Editing a minibinder against photosystem reaction center subunit H

The starting design was a 67-residue minibinder modelled against photosystem reaction center subunit H from Methylosinus, or possibly one domain of it. All structures and effects described here came from calculations on the interface, and none from experiment.

Target sequence: MASAHHGLELISSEHIVGASVYDPGGKEIGEIDHLMIDPETGRARYAVVNFCGFMCLRPGHHAVPWSTLCYDKDKQRYTSEVTAEQLEKAPDYDAASWTDRDWETRVHTHYGASPYWESAAR

Starting design: EEVFIFKVFLEAIRFIEEVYGEPEAILILNQEEDYIETEVYSKKGNRVNIIREDGLFYVYIPEEALN

Computed backbone of the complex, before any changes:
Amino acid sequence: MASAHHGLELISSEHIVGASVYDPGGKEIGEIDHLMIDPETGRARYAVVNFCGFMCLRPGHHAVPWSTLCYDKDKQRYTSEVTAEQLEKAPDYDAASWTDRDWETRVHTHYGASPYWESAAR
Amino acid sequence: EEVFIFKVFLEAIRFIEEVYGEPEAILILNQEEDYIETEVYSKKGNRVNIIREDGLFYVYIPEEALN
Repeated sequence: MASAHHGLELISSEHIVGASVYDPGGKEIGEIDHLMIDPETGRARYAVVNFCGFMCLRPGHHAVPWSTLCYDKDKQRYTSEVTAEQLEKAPDYDAASWTDRDWETRVHTHYGASPYWESAAR
Repeated sequence: EEVFIFKVFLEAIRFIEEVYGEPEAILILNQEEDYIETEVYSKKGNRVNIIREDGLFYVYIPEEALN
């Protein structure tokens, strides 16, 4: 019963209005609800996204690693290659997930994203 | 404009909250290994940029906001 991963806690941004997510073809596929941010470095680690803008194939909020999103500054919008199949099969999350390295590992593995905590970048 | 420098992201956020009040939104416009561009929106629509470079956070505040 140890809290083995109780080191760095992520902070939640406030709800983001108008932060739409598009696929590479320019079709809106969702909207970012908020980010989970490292309070020391300011790096986003996850985005919580409502992927309902396209077909609502799996309505609701999904936690995705930040590396699955890219901000297009010229078009002032986010893009992502996350698929409906990935969303359908993704691990669910709750408030405890943000401090659960096993859950974080499952999510990064699921989306093919490199774990941010294994990076030497600071 | 004036620039304020912090070593911790949360300190920059708390400073912005002190100037403009509670943030409504935080956007990450660019996140690279040694450079992060963050934009913070207040509930009244003010936009403030935080730039992280070389481990420091630079916050740019218009002089009229410091009154």

The binder sat against the target mainly through its first helix and second strand. In the helix, F9 rested among target I11, I37, P39 and G42, and the backbones of F9 and L10 hydrogen-bonded to those of target E40 and P39. Along the strand, I26 met target S13, L27 met I16 and Y78, I28 met L35, A44 and W66, and L29 met Y71. Binder Q31, E32, E33 and I36 gathered around target R43, while binder R52 and F57 lay against target T41. This design was the first baseline, meaning the best design so far, on which each trial was built and against which it was compared.

Trial 1 combined A25->T, E33->D and I36->M, and was predicted to be severely damaging. Binder A25 had only grazed target E14 and H15, E33 had made a backbone hydrogen bond to R43 and touched A121, and I36 had leaned on R43. The variant could not be placed reliably on the target, so there were no new contacts to inspect and no single edit to blame. The starting design remained the baseline.

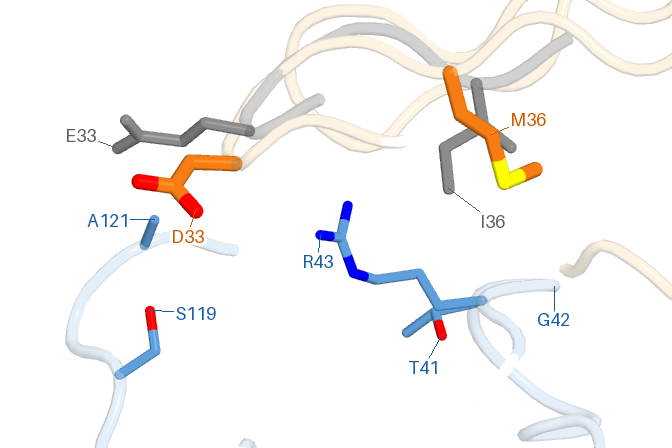
Binder edits E33->D and I36->M near target T41, R43 and A121, with old side chains in gray, new ones in orange and target residues in blue. Only one of the repeated predictions is pictured each time, with dashes for its possible hydrogen bonds; the text follows the consensus of the predictions, so the two can differ.

Trial 2 made A25->L, L27->P and R52->F, and predicted affinity fell sharply. Binder L27 had contacted target I16 and Y78, and R52 had rested on T41, close to the like charges of R43 and R122. Phenylalanine would remove that repulsion, but proline lacks a backbone NH and suits strands poorly, which may have outweighed any relief. No dependable binding arrangement emerged, and the edits were dropped.

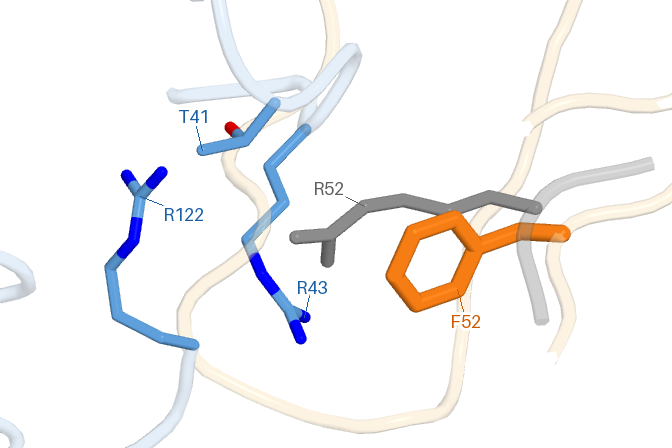
Binder R52->F, overlaid on the baseline pose, beside target T41, R43 and R122.

In trial 3, F9->W, E22->L and L27->W were together predicted to weaken binding greatly. The loop edit removed the negative charge of binder E22 from the vicinity of target E14, which seems harmless in itself. The other edits put the largest side chain where F9 and L27 already lay against the target. Crowding was a plausible cause, though the complex was too uncertain to show it, and the baseline stayed.

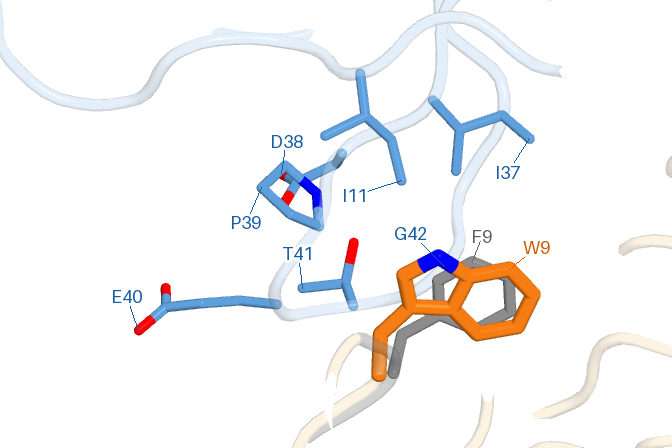
Binder F9->W, superimposed on the baseline pose, among target I11, I37, P39 and G42.

Trial 4 paired F9->W with E32->D and E37->M, and the set was predicted to be highly damaging. Binder E32 had made a backbone hydrogen bond to target R43, and binder E37 had formed a salt bridge with target K73 that methionine cannot make. The model found no convincing fit, and nothing was kept. Tryptophan at position 9 had now appeared in two poor variants, but never alone.

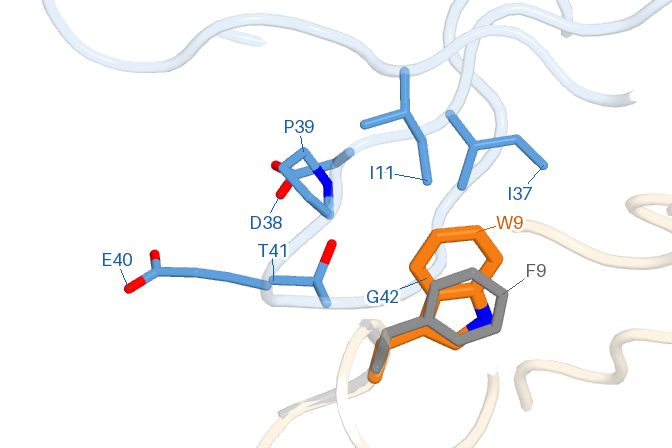
Binder F9->W, shown in the baseline pose, with target I11 and the stretch from I37 to G42.

Trial 5 tested E32->N alone, and predicted affinity was much lower. The hydrogen bond from binder E32 to target R43 used the backbone, which asparagine also has, yet the binder no longer had a well-defined position. The old contact therefore did not explain the loss. The length of glutamate, or its negative charge near an arginine, may have mattered. E32 was retained.

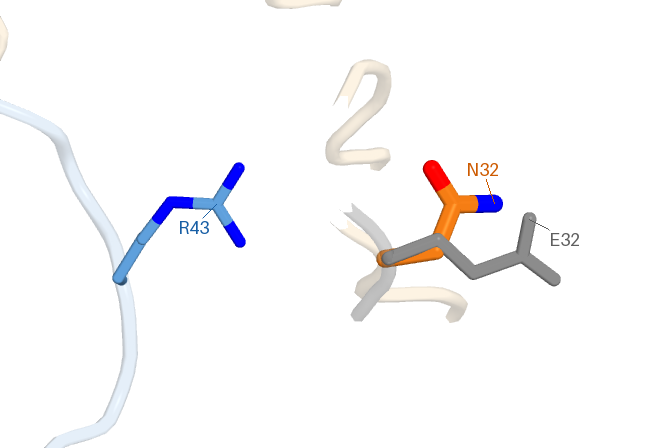
Binder E32->N next to target R43.

Trial 6 introduced I26->Q, I28->V and R52->H, which were predicted to weaken binding. Binder I26 had rested on target S13 and R52 on T41, while I28 had lain against L35, A44 and W66 and made a backbone hydrogen bond to Y78. Valine is one carbon smaller and might fill that largely hydrophobic site less well. With the variant's placement in doubt, this remained a guess, and the baseline was unchanged.

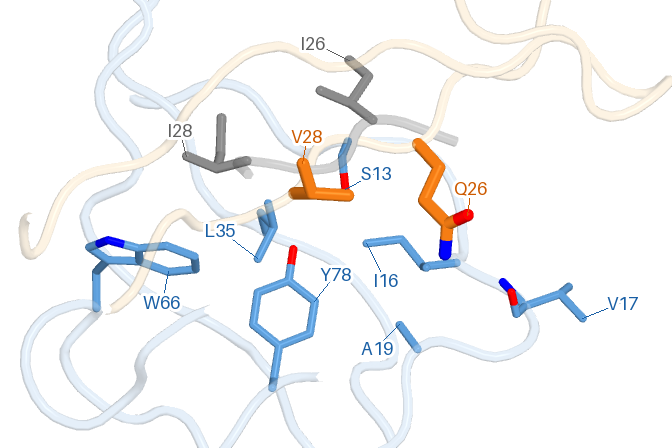
Binder I28->V and I26->Q, overlaid on the baseline pose, near target S13, L35, W66 and Y78.

Trial 7, with F9->M, I26->Q and L27->D, was predicted to do heavy damage to binding. It replaced the binder's flat ring beside target I37 and P39 with a flexible chain, made the contact with S13 polar, and put a charge where leucine had met I16 and Y78. Shielding a charge from water is costly, but any of these edits could have contributed. No trustworthy complex resulted, and all were discarded.

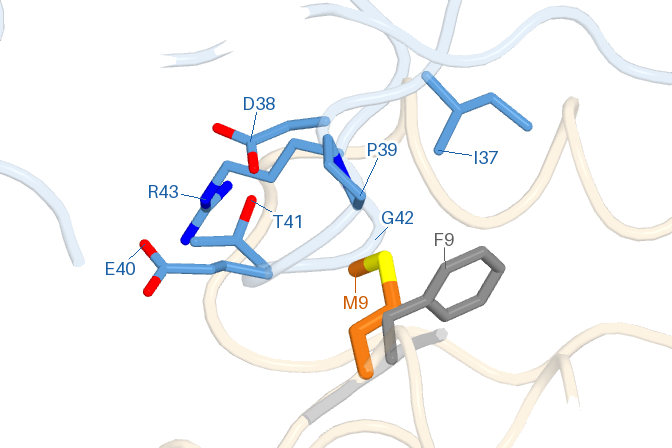
Binder F9->M, superimposed on the baseline pose, beside target I37, P39, E40 and G42.

For trial 8 the edits were F9->L, Q31->A and E37->I, and computed affinity dropped steeply. Binder Q31 had lain along target R43 and hydrogen-bonded to the backbone of A44, a bond that an alanine side chain cannot supply. The binder also gave up its aromatic ring at position 9 and the acid that had paired with target K73. Its position on the target became uncertain, and the set was rejected.

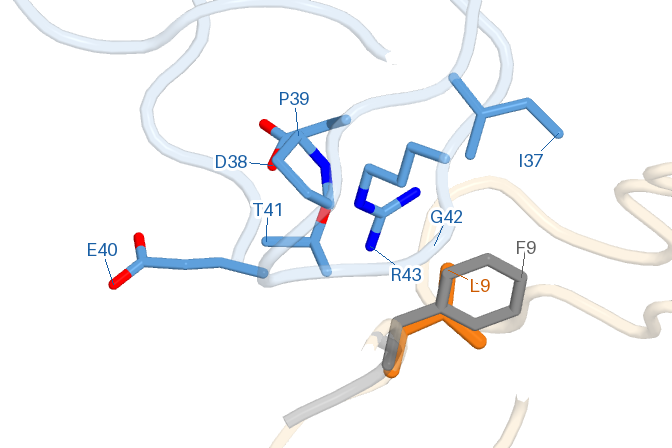
Binder F9->L, shown in the baseline pose, alongside the target stretch from I37 to R43.

Trial 9 made the single edit L29->E, which was predicted to be damaging. Binder L29 had rested against target Y71, and a charged carboxylate is generally a poorer partner than leucine for an aromatic face. That was a reasonable inference, although the variant gave no reliable geometry to confirm it. L29 stayed.

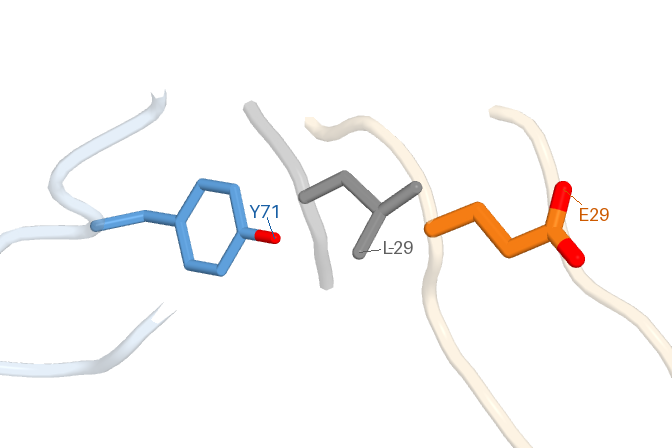
Binder L29->E beside target Y71.

In trial 10, E24->Y was predicted to be tolerated, with essentially no change in affinity. Binder E24 had only brushed target E14 and H15, whereas the tyrosine reached V17. Elsewhere, binder E33 lost its contact with target A121, so the gain and the loss may have cancelled. The edit was not carried forward.

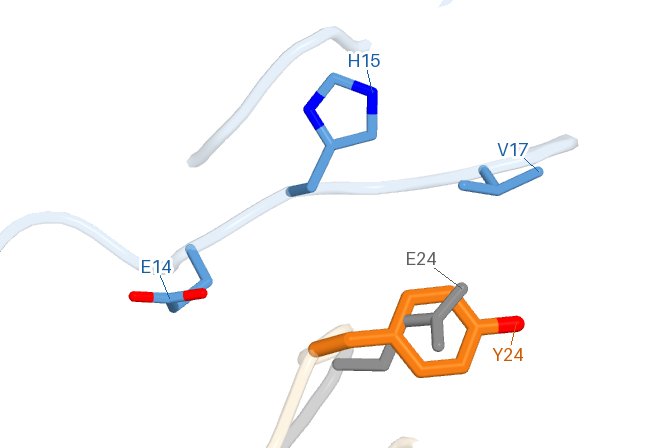
Binder E24->Y near target E14, H15 and V17.

Trial 11 combined V8->T, E24->F and L27->K, and predicted affinity was far lower. Binder V8 had been at the fringe of target P39 and E40, and an aromatic ring at position 24 had just proved tolerable. Suspicion thus fell on the long, charged lysine placed near target I16 and Y78, though it was not tested alone. The variant did not dock convincingly and was set aside.

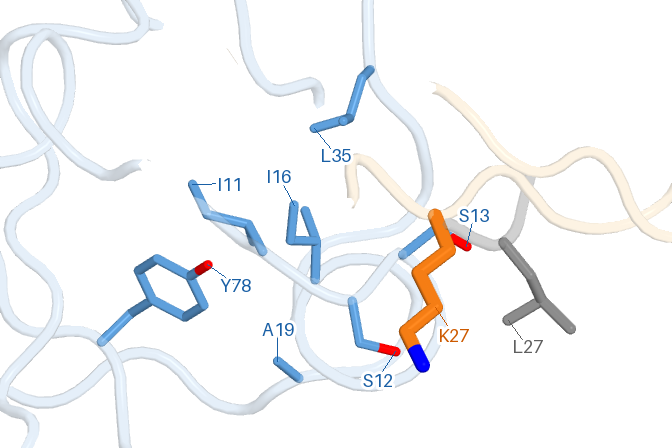
Binder L27->K near target I16, L35 and Y78.

Trial 12 made L27->N alone, and this was predicted to strengthen binding. Where the binder's leucine had made nonpolar contact with target I16 and Y78, the asparagine hydrogen-bonded to Y78. Binder Q31 also gained a contact with target W66. A compact, neutral amide seemed to suit this spot by offering a hydrogen bond without the bulk, charge or backbone restriction of the earlier replacements. The N27 variant became the baseline.

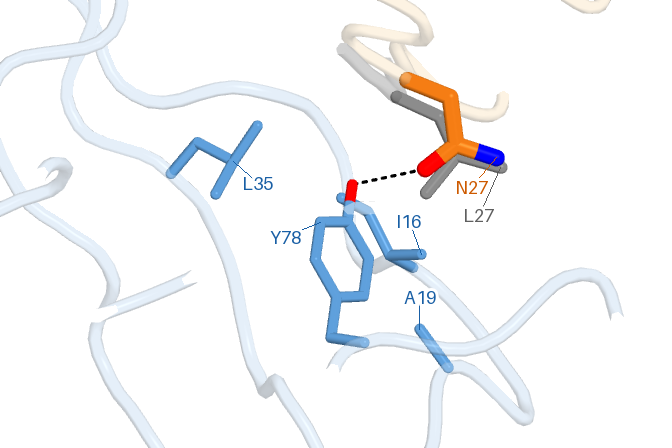
Binder L27->N among target I16, A19, L35 and Y78.

Trial 13 repeated E32->N on the new baseline, where it was predicted to weaken binding. This time the complex could be inspected, and the backbone hydrogen bond to target R43 survived. Binder A25 gained contact with target H15, but binder N27 lost its hydrogen bond to target Y78, suggesting a shift along the strand. Glutamate had now outperformed asparagine in two backgrounds, and it was kept.

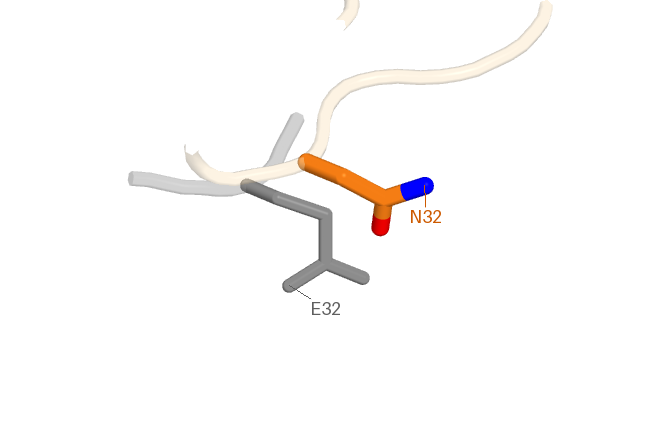
Binder E32->N, with no target residue close enough to be drawn.

The edits of trial 14, E24->K, I26->D and E33->Q, were predicted to be strongly damaging. In the baseline, binder I26 lay against target S13 and I37, and binder E33 touched A121 and R122 as well as bonding to R43 through its backbone. The variant put a charge in place of that isoleucine and removed an acid near the arginines. Either could have been costly, but no clear binding mode was found, and the baseline held.

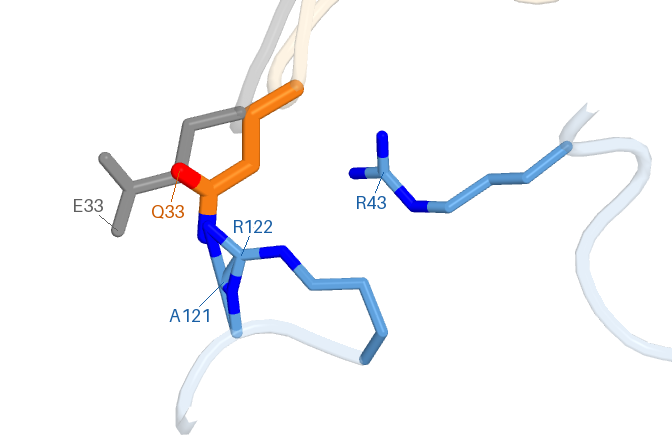
Binder E33->Q, overlaid on the baseline pose, near target R43, A121 and R122.

With I28->L, Q31->Y and F57->Y in trial 15, predicted affinity was greatly reduced. Binder I28 and Q31 had both touched target A44 and W66, and F57 had rested on T41. Leucine branches differently from isoleucine, and a tyrosine would be unlikely to reproduce the glutamine's hydrogen bond to the A44 backbone. The modelled complex was unreliable, the causes could not be separated, and none of the edits was adopted.

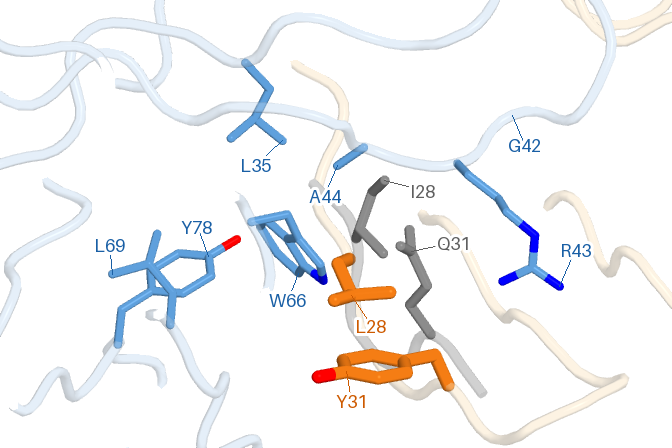
Binder I28->L and Q31->Y, superimposed on the baseline pose, near target L35, R43, A44 and W66.

Trial 16 brought together V8->I, N30->Q and E33->D, and was predicted to be advantageous. Binder I8 touched target E40, as V8 had in this baseline, and neither residue at position 30 had a consistent target contact. Binder D33 kept the backbone hydrogen bond to target R43 and the contact with A121, but no longer lay against R122. These contacts did not explain the gain. The result did show that E33->D, also present in trial 1, was acceptable in different company. All three edits entered the baseline.

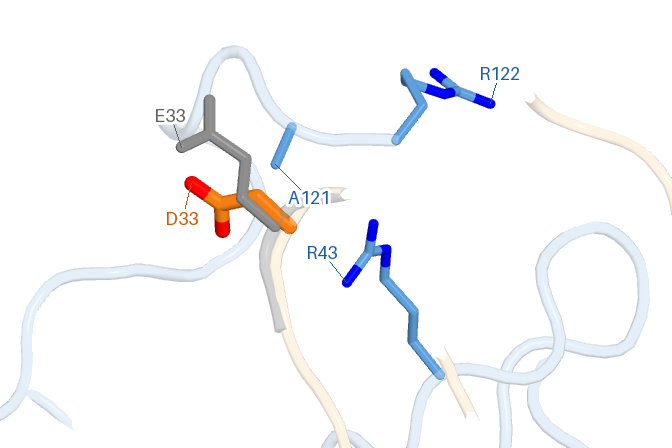
Binder E33->D beside target R43, A121 and R122.

In trial 17, E2->R, V19->I and E24->D gave a higher predicted affinity. Binder positions 2 and 19 had no lasting contact with the target before or after. D24 made a backbone hydrogen bond to target H15, which E24 had only skimmed. Binder A25 also settled against H15, and binder N27 gained contact with target V17 and a hydrogen bond to its backbone. The strand appeared to sit more closely along this target loop, though no edit could be credited individually. This variant became the baseline.

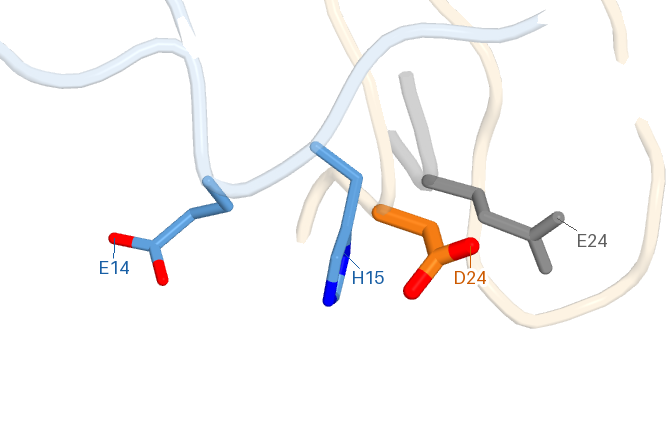
Binder E24->D near target E14 and H15.

Trial 18 made A25->I, N27->K and Q31->E, and was predicted to weaken binding substantially. Binder A25 now lay against target H15 and I16, perhaps leaving little room for isoleucine. The other edits replaced the amides that had hydrogen-bonded to the backbones of target V17 and A44 with charged groups. The binder could no longer be positioned with confidence, and the edits were dropped.

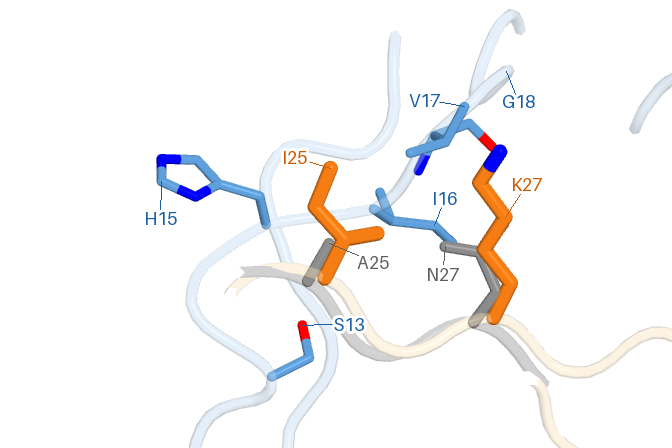
Binder N27->K and A25->I, shown in the baseline pose, along target H15, I16 and V17.

Trial 19 applied I8->V, Q31->E and F57->T, and the set was predicted to be very damaging. Binder I8 had been only marginally in touch with target P39 and E40, so the other edits were likelier causes. Glutamate lacks the side-chain NH2 with which Q31 probably bonded to the target A44 backbone, and threonine would cover less of target T41 than F57 did. No credible complex was obtained, and the baseline stood.

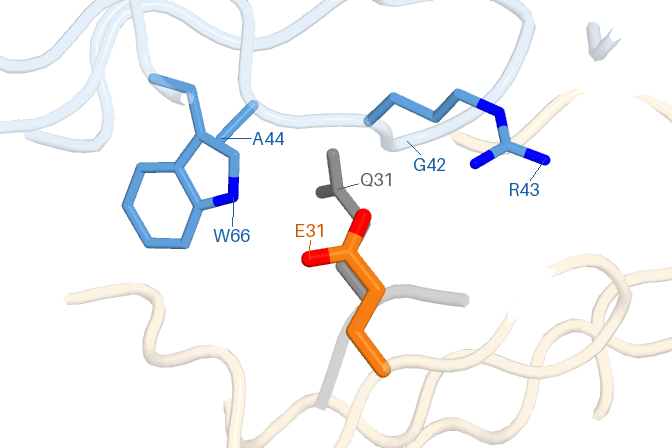
Binder Q31->E, overlaid on the baseline pose, among target G42, R43, A44 and W66.

The best design overall came from trial 17 and carried E2->R, V8->I, V19->I, E24->D, L27->N, N30->Q and E33->D. Its interface was modelled with confidence, and its predicted affinity was far higher than that of the starting design.

Final design: ERVFIFKIFLEAIRFIEEIYGEPDAINILQQEDDYIETEVYSKKGNRVNIIREDGLFYVYIPEEALN

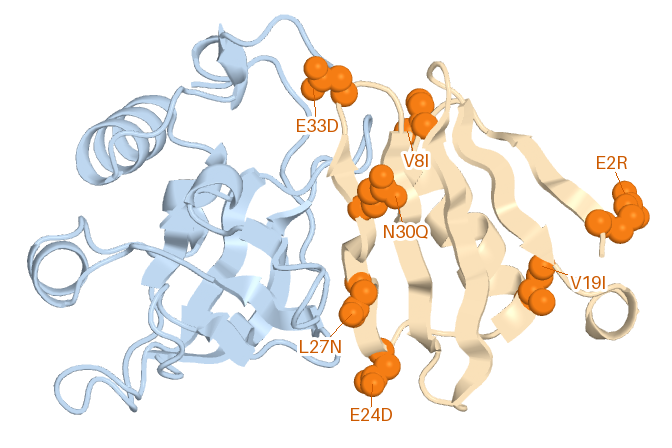
The whole final complex, with the target in pale blue, the binder in pale orange and the side chains that differ from the start as orange spheres.

For this target, the predictions favored a binder strand running closely along H15 to V17, with hydrophobic anchors nearby. In the final model, binder D24 and I26 made backbone hydrogen bonds to target H15, with a small A25 between them. The small, neutral N27, the only edit predicted to help on its own, bonded to the backbone of target V17, and binder Y41 also covered that valine. The anchors were the aromatic binder F9 among target I11, I37, P39 and G42, binder I26 against S13 and I37, and binder I28 against L35, I37 and A44. The backbones of binder F9 and L10 secured the target loop at P39 and E40.

Around target R43, the predictions favored the amide of binder Q31 for bonding to target A44, glutamate at binder position 32 and an acid at 33, with binder I36 against the arginine and binder R52 and F57 against target T41. The clearest edits to avoid were E32->N and L29->E, each predicted to be damaging by itself. Replacing F9, I26, I28, Q31 or F57, enlarging A25, or putting a bulky, charged or proline residue at position 27 was also disfavored, but that evidence came only from combined edits and was less certain.